Student: The target is bacterial D-alanyl-D-alanine dipeptidase: MHAVWAAALLATAAARTYGPEKLPEVADAADPLVDALSVVPKLIVDLRYATSNNFAGRPLYPKDTDCLLRRSVAERLARAARTLAKEHLRLVAWDCLRSPEAQLALWKAHPQPGAVAEPGRGSLHERGVAVDVGLADEKGEPVELPTPFDTFGAAAAADAPLPEGPAKRHRDLLVAAMRSAGFRPNPKEWWHYSRLYGWRWPVATSQTPRASSATK

The starting minibinder is: MDELKRMVKFRKIFEELYEQKNPEFNKEYRKIKKKYHKKIDELYEKIKDEDEFEKEFNKLEDEENKELMKLKDKRLSEKEIDEIAEKALKKVLK

Here is the predicted structure of the unmutated complex.
């Protein structure tokens, strides 16, 4: 068990693009992409790059883009959703699997340093192991949050100092629920969560073949 | 399936073009990645507590990023990277 984890971790991080040639990868088909709604039915899907509601003011994804995530990630998101439901909150998915076109566009808009991964490096979103989330109330209406999505800078940090109030309460609830579900929070972006060993997953090449999941 | 195939094809083409133009950077980059992957493996074997492991993992990631930033002068320019990425996208769309 211990050795399997370590080998899979090293292989994913190093495979093909930038790392050691011999490290094993998590098998793509062993953790296929699924539609997050099929696993988290009360998830609100508001993919900001599939609409004009983003920094570019125009769609970067096709309008019919689904929120695709690795199955293991969607299952963790379901656990976080159950925790947040006890607080009368629903998860909103702002980004999921990211296309190469979107990755390039984001990088051009925020080229350095460290804001967005270079195209072709295989970001965690391109691997299907990262999700950007916010919160809504039970009716699906906006709640107070620290910053708008895609805000860069110190105010976006997962632990940024905030005055007592709804925004701090919602951020802290979100972070706690996501951590408890098995996600690693991005220290610089309160909305971004991933598998702790996310780079051991390859850039995604397979999706669940079930016909019923294709109804979307 | 087309989207997933495009993602994989794009990455392969981009990597090939980058390696052709900047093999020295990629050599140093791979050396740093191998170093930190080994450190992460050792960390995983030493620390059983998930919170403690994550804290130490974050420290290693920060150290790795600092080392990768020392390679910034060996990178292709942002313009060159953009040109390679656009070329890769065109090849994928064909």
């Amino acid at each position: 068990m211990h050795a399997v984890w370590a080998a899979a971790l090293l292989a994913t991080a190093a495979a093909r693009t930038y790392g050691p040639e011999k490290l094993p990868e998590v098998a793509d088909a062993a953790d296929p992409l699924v539609d997050a709604l099929s696993v988290v039915p009360k998830l609100i899907v508001d993919l900001r790059y599939a609409t004009s509601n983003n920094f570019a003011g125009r769609p970067l994804y096709p309008k019919d883009t689904d929120c695709l995530l690795r199955r293991s990630v969607a299952e963790r998101l379901a656990r976080a959703a159950r925790t947040l439901a006890k607080e009368h909150l629903r998860l909103v998915a702002w980004d999921c699997l990211r296309s190469p076109e979107a990755q390039l566009a984001l990088w051009k808009a925020h080229p350095q340093p460290g804001a967005v991964a270079e195209p072709g490096r295989g970001s965690l979103h391109e691997r299907g192991v990262a999700v950007d989330v916010g919160l809504a109330d039970e009716k699906g209406e906006p709640v107070e949050l620290p910053t708008p999505f895609d805000t860069f800078g110190a105010a976006a940090a997962a632990d940024a100092p905030l005055p007592e109030g709804p925004a701090k309460r919602h951020r802290d609830l979100l972070v706690a629920a996501m951590r408890s579900a098995g996600f690693r929070p991005n220290p610089k972006e309160w909305w971004h969560y991933s598998r702790l060993y996310g780079w051991r997953w390859p850039v995604a090449t397979s999706q669940t073949p079930r016909a019923s999941s294709a109804t979307k | 399936m087309d989207e997933l195939k495009r993602m994989v094809k794009f990455r392969k083409i981009f990597e090939e073009l980058y390696e052709q133009k900047n093999p020295e950077f990629n050599k140093e980059y791979r050396k740093i990645k191998k170093k930190y992957h080994k450190k992460i493996d050792e960390l995983y074997e030493k620390i059983k507590d998930e919170d403690e492991f994550e804290k130490e993992f974050n420290k290693l990631e920060d150290e790795e990023n600092k080392e990768l930033m020392k390679l910034k002068d060996k990178r292709l320019s942002e313009k060159e990277i953009d040109e390679i990425a656009e070329k890769a996208l065109k090849k994928v769309l064909k």

All structures and binding effects here are computed, not measured. What's the verdict on the binder mutation V8W?

Tutor: Unfavorable: much weaker predicted binding. V8, in the binder's first helix, rests against target T205. With tryptophan there is no reliable bound pose, which suggests too little room for a large ring.

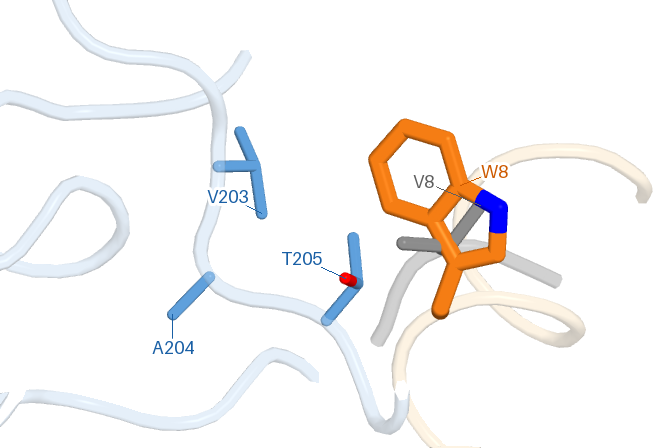
V8W near target V203, A204 and T205, with the old side chain gray, the new one orange and target residues blue. Throughout, dashed lines are the polar contacts of just the one model drawn; the text follows the consensus of the predictions, so the two can differ.

Student: Do M7I and V8E together weaken or strengthen the grip?

Tutor: They are predicted to weaken it greatly. Binder M7 nestles among target L97, P100, E126 and V203, and the mutant cannot be placed confidently. Branched isoleucine may fit poorly, or glutamate may bury a charge against target T205; their effects can't be separated.

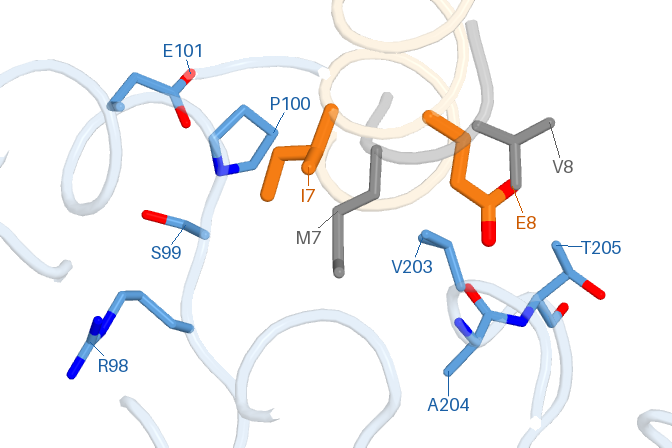
M7I and V8E overlaid on the earlier pose, near target P100, V203 and T205.

Student: Would R6E bind better or worse than the working design?

Tutor: Worse, by prediction. Binder R6 forms a salt bridge with target E101. Glutamate probably turns that attraction into repulsion, and the pose becomes uncertain.

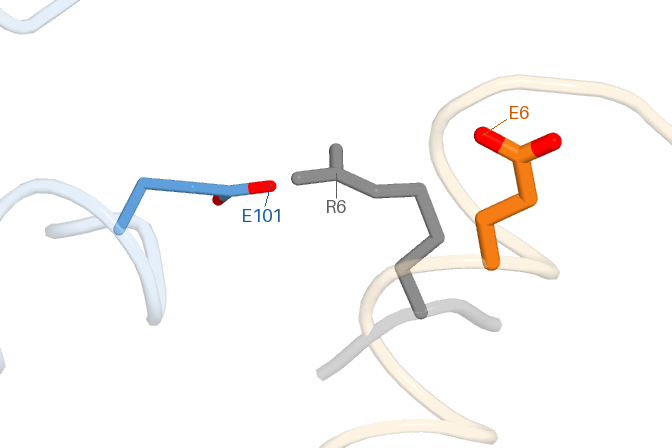
R6E overlaid on the earlier pose, beside target E101.

Student: What's the binding outcome of M7Y?

Tutor: A large predicted reduction, with no dependable pose. Flexible methionine can bend into the space beside target P100, where a rigid aromatic ring probably cannot.

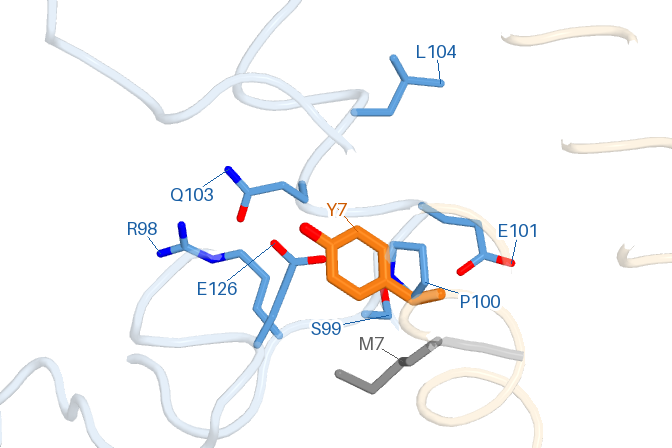
M7Y overlaid on the earlier pose, near target S99, P100 and E126.

Student: How does A85L alter the interaction?

Tutor: The modelled interaction is greatly diminished. A85, in the binder's fourth helix, lies against target L104 and P119. Leucine leaves no convincing pose, perhaps because its extra bulk holds the surfaces apart.

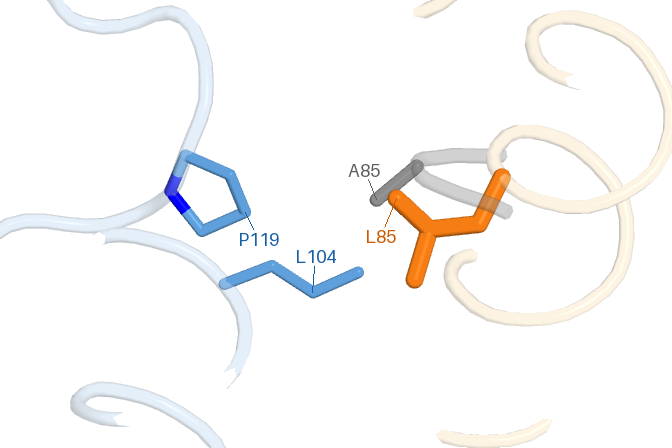
A85L overlaid on the earlier pose, beside target L104 and P119.

Student: What's the verdict on R30N?

Tutor: Favorable: much stronger predicted binding. R30, in the binder's second helix, has no stable target contact, while asparagine grazes target R121. Removing a positive charge near that arginine may ease repulsion. The pose shifts: binder R11 gains a salt bridge to target E126, although binder M7 and F10 lose some packing. R30N enters the working design.

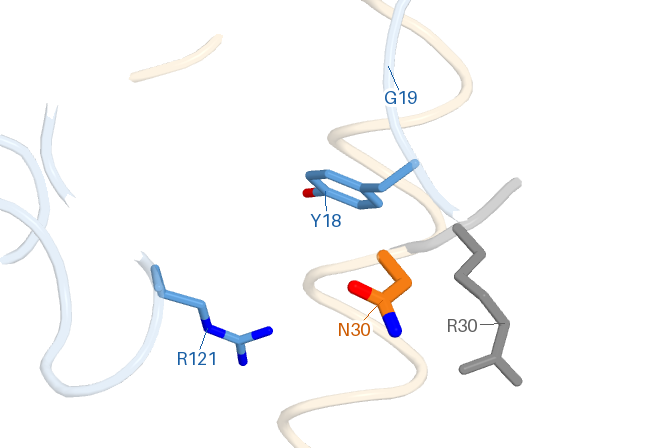
R30N with target Y18, G19 and R121.

Student: Do I40V and F53N loosen or tighten the grip?

Tutor: They loosen the predicted grip sharply. Binder I40 touches target P20 and Y197, and valine keeps only Y197. F53, in the binder's third helix, lies against target L196 and Y197, whereas asparagine merely brushes R79 and S180 in a different pose. Lost hydrophobic packing is a plausible cause.

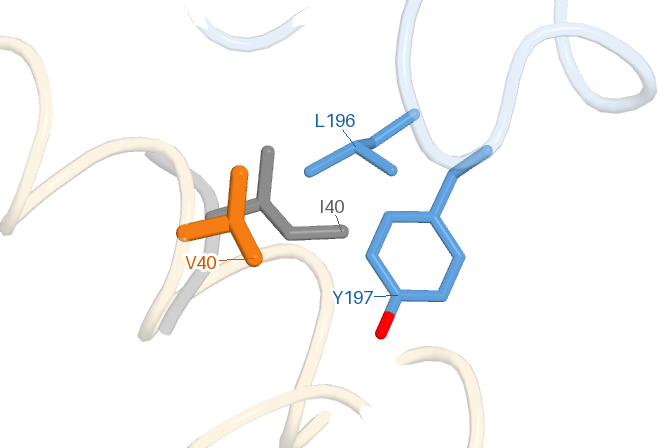
I40V near target L196 and Y197, with the old binder overlaid on the new pose.

Student: Would E3Y bind better or worse?

Tutor: It is expected to bind worse. Binder E3 has no steady partner in the working design, and tyrosine only skims target S99. The pose shifts and binder E54 loses its packing against target R184, apparently for little in return.

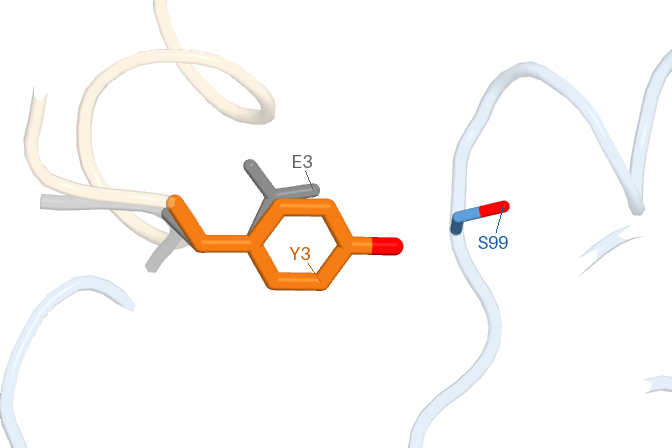
E3Y beside target S99.

Student: What's the outcome of D41R with N58H?

Tutor: A large reduction in computed binding. Binder D41 hydrogen-bonds to the backbone of target E21 and K22, while arginine just reaches L23 in a shifted pose. Binder H58 keeps asparagine's hydrogen bond to target R184 but loses contact with P187, and binder F53 leaves target L196. Either mutation could be responsible.

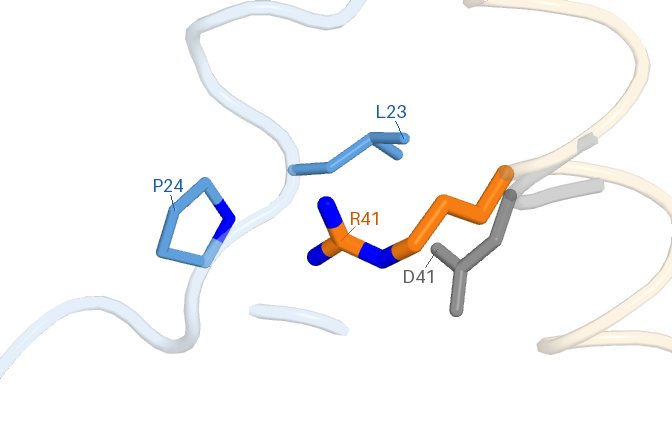
D41R near target L23 and P24, with the old binder overlaid on the new pose.

Student: How does R6P affect the interaction?

Tutor: It is predicted to be severely diminished, and no clear pose emerges. Proline cannot form the salt bridge to target E101 and, lacking a backbone amide hydrogen, may also distort the binder's first helix.

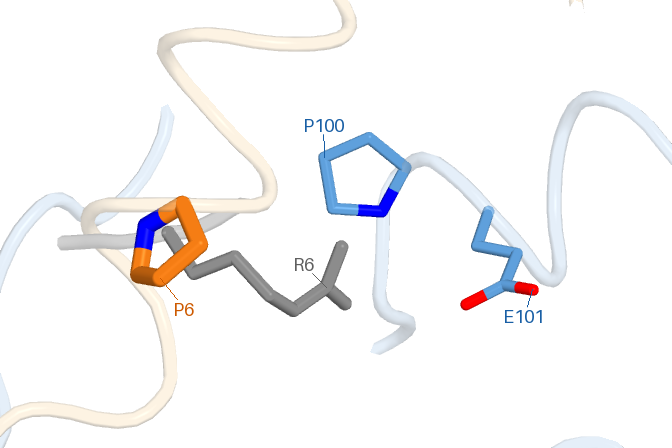
R6P beside target P100 and E101.

Student: What's the verdict on M7K?

Tutor: Unfavorable: weaker predicted binding. Lysine keeps methionine's current contacts with target S99 and P100, but binder R6 and R11 lose their salt bridges to target E101 and E126. Another positive charge between those arginines may disturb their pairing.

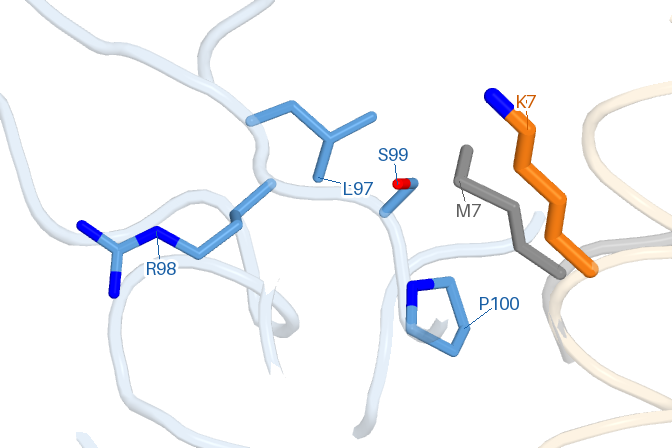
M7K with target L97, R98, S99 and P100.

Student: Does E78I weaken or strengthen the grip?

Tutor: It strengthens the modelled grip. Both side chains lean on target K108 from the binder's fourth helix, and isoleucine may better suit the lysine's hydrocarbon stem. Binder H37, N65 and I81 gain contacts with target W199, G114 and P119 respectively, though I81 leaves target W107. E78I is carried forward.

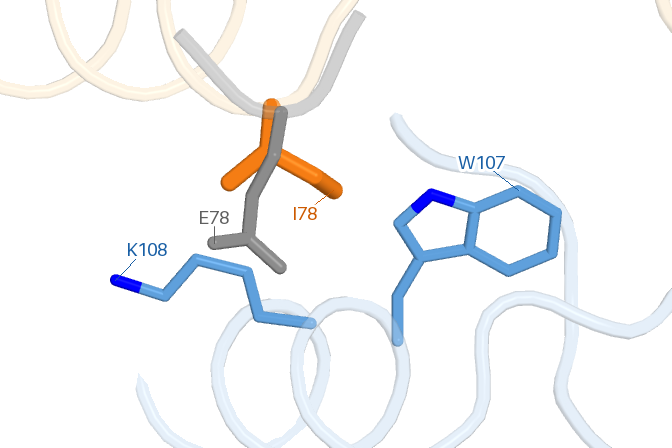
E78I beside target W107 and K108.

Student: Would I40H with F57L bind better or worse than the working design?

Tutor: Better, by prediction. Binder H40 gives up isoleucine's contact with target W199 but stays against Y197 and adds a backbone hydrogen bond to it. Binder L57 keeps target R184 and trades L196 and W199 for Y197. A closer fit around that tyrosine may explain the gain, though neither mutation can take sole credit. Both are kept.

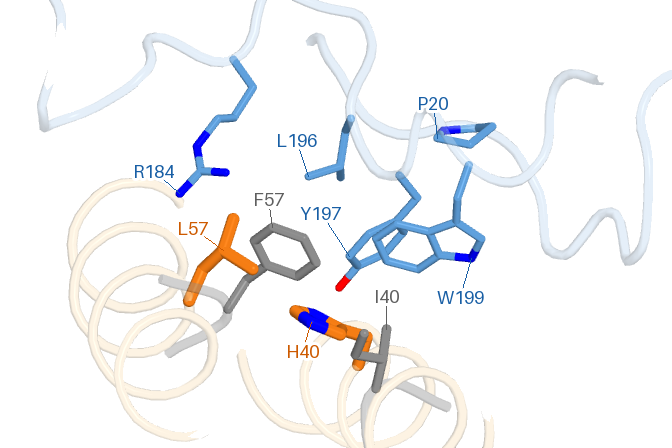
F57L and I40H among target R184, L196, Y197 and W199.

Student: What's the outcome of R6N?

Tutor: A large drop in predicted binding. Short, neutral asparagine loses the salt bridge to target E101, and binder F10 comes away from target E101 and L104. The arginine seems to help hold this end of the helix in place.

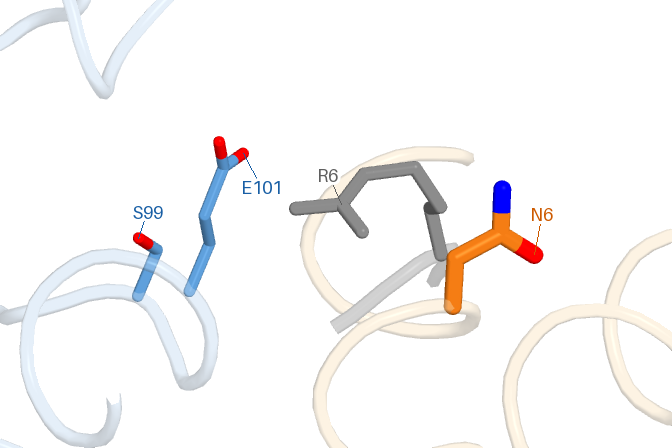
R6N near target S99 and E101.

Student: How do F14Y and D82Y alter the interaction?

Tutor: The computed interaction is greatly diminished. Binder Y14 gains a hydrogen bond to the backbone of target P119 but loses phenylalanine's contact with L104. Binder Y82 replaces a salt bridge to target K108 with a hydrogen bond and packing. Binder F10 also leaves target E101 and L104, and new contacts elsewhere apparently fail to compensate.

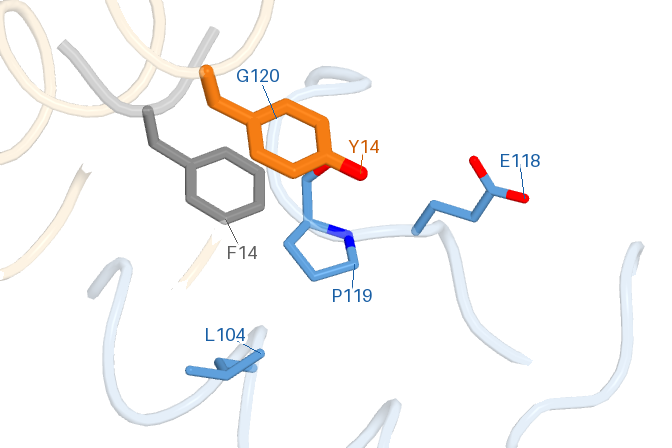
F14Y with target L104, E118, P119 and G120.

Student: What's the verdict on R11H with E50Q?

Tutor: Unfavorable: far weaker predicted binding. Binder H11 hydrogen-bonds to the backbone of target G120 but loses the salt bridge to E126. Binder Q50 stays on target R16, trades Y18 for R179 and adds hydrogen bonds to T17. Binder F10 and F14 both leave target L104. The lost charge pair and packing may outweigh the new bonds.

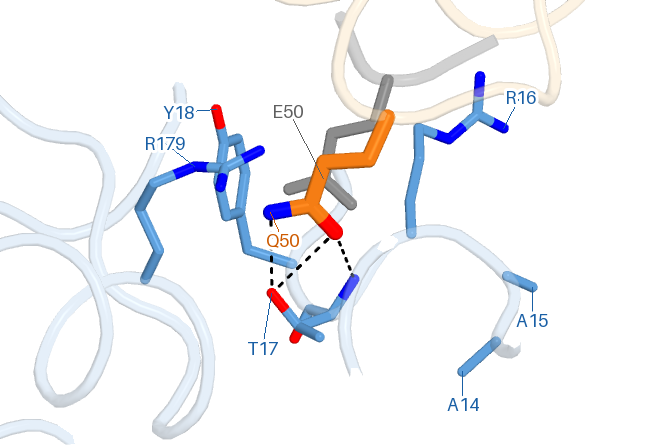
E50Q near target R16, T17, Y18 and R179.

Student: Do Y29L and M69E loosen or tighten the grip?

Tutor: They are expected to loosen it considerably. Binder Y29 spans target E118 and R121, while leucine reaches only R121. Binder M69 rests on target P113, which glutamate scarcely meets, perhaps because a charge suits that nonpolar ring poorly. Hydrogen bonds to target R121, Y197 and R16 also disappear.

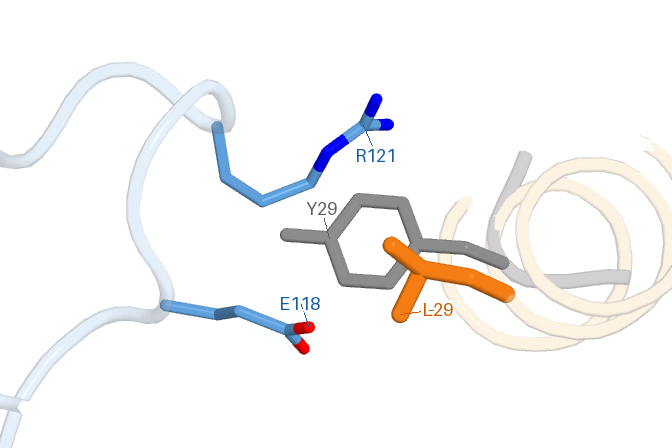
Y29L beside target E118 and R121.

Student: Would D51E bind better or worse?

Tutor: Neither; predicted binding is about the same. Binder D51's salt bridge to target R179 is lost, while binder Y44 gains a contact with target G19. That bridge seems dispensable, possibly because binder E54 also pairs with R179. The working design keeps D51.

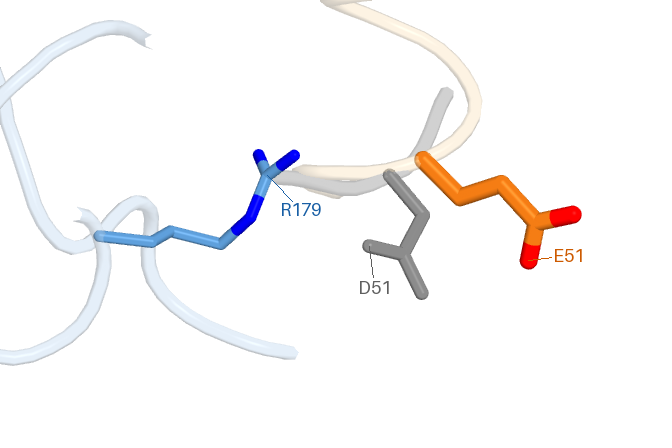
D51E beside target R179.

Student: Which design is best overall?

Tutor: The one carrying R30N, I40H, F57L and E78I, with a confident pose and far better predicted binding than the start: MDELKRMVKFRKIFEELYEQKNPEFNKEYNKIKKKYHKKHDELYEKIKDEDEFEKELNKLEDEENKELMKLKDKRLSIKEIDEIAEKALKKVLK

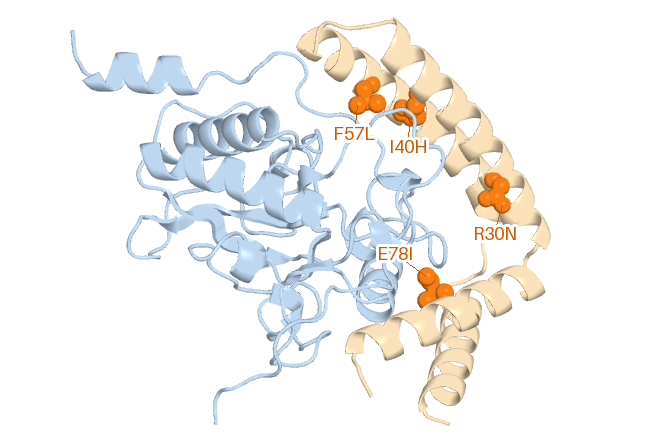
The final complex, with the target pale blue, the binder pale orange and side chains that differ from the start as orange spheres.

Student: What does this target want from a binder?

Tutor: In the binder's first helix, the predictions favor arginines at 6 and 11 to pair with target E101 and E126, flexible methionine at 7, compact valine at 8, and phenylalanines at 10 and 14 against target L104.

Along the middle helices, they favor neutral, polar N30 facing target R121, the H40 and L57 combination around target Y197, and hydrophobic F53 and M69 against target L196 and P113. Acidic binder residues meet target R179, R184, K188 and R200. In the fourth helix, they favor I78 and D82 beside target K108, and a small residue at 85.

They argue against added bulk at 7, 8 or 85, a positive charge at 7 or 30, and replacing R6. The paired mutations also suggest caution in trading packing and salt bridges for extra hydrogen bonds.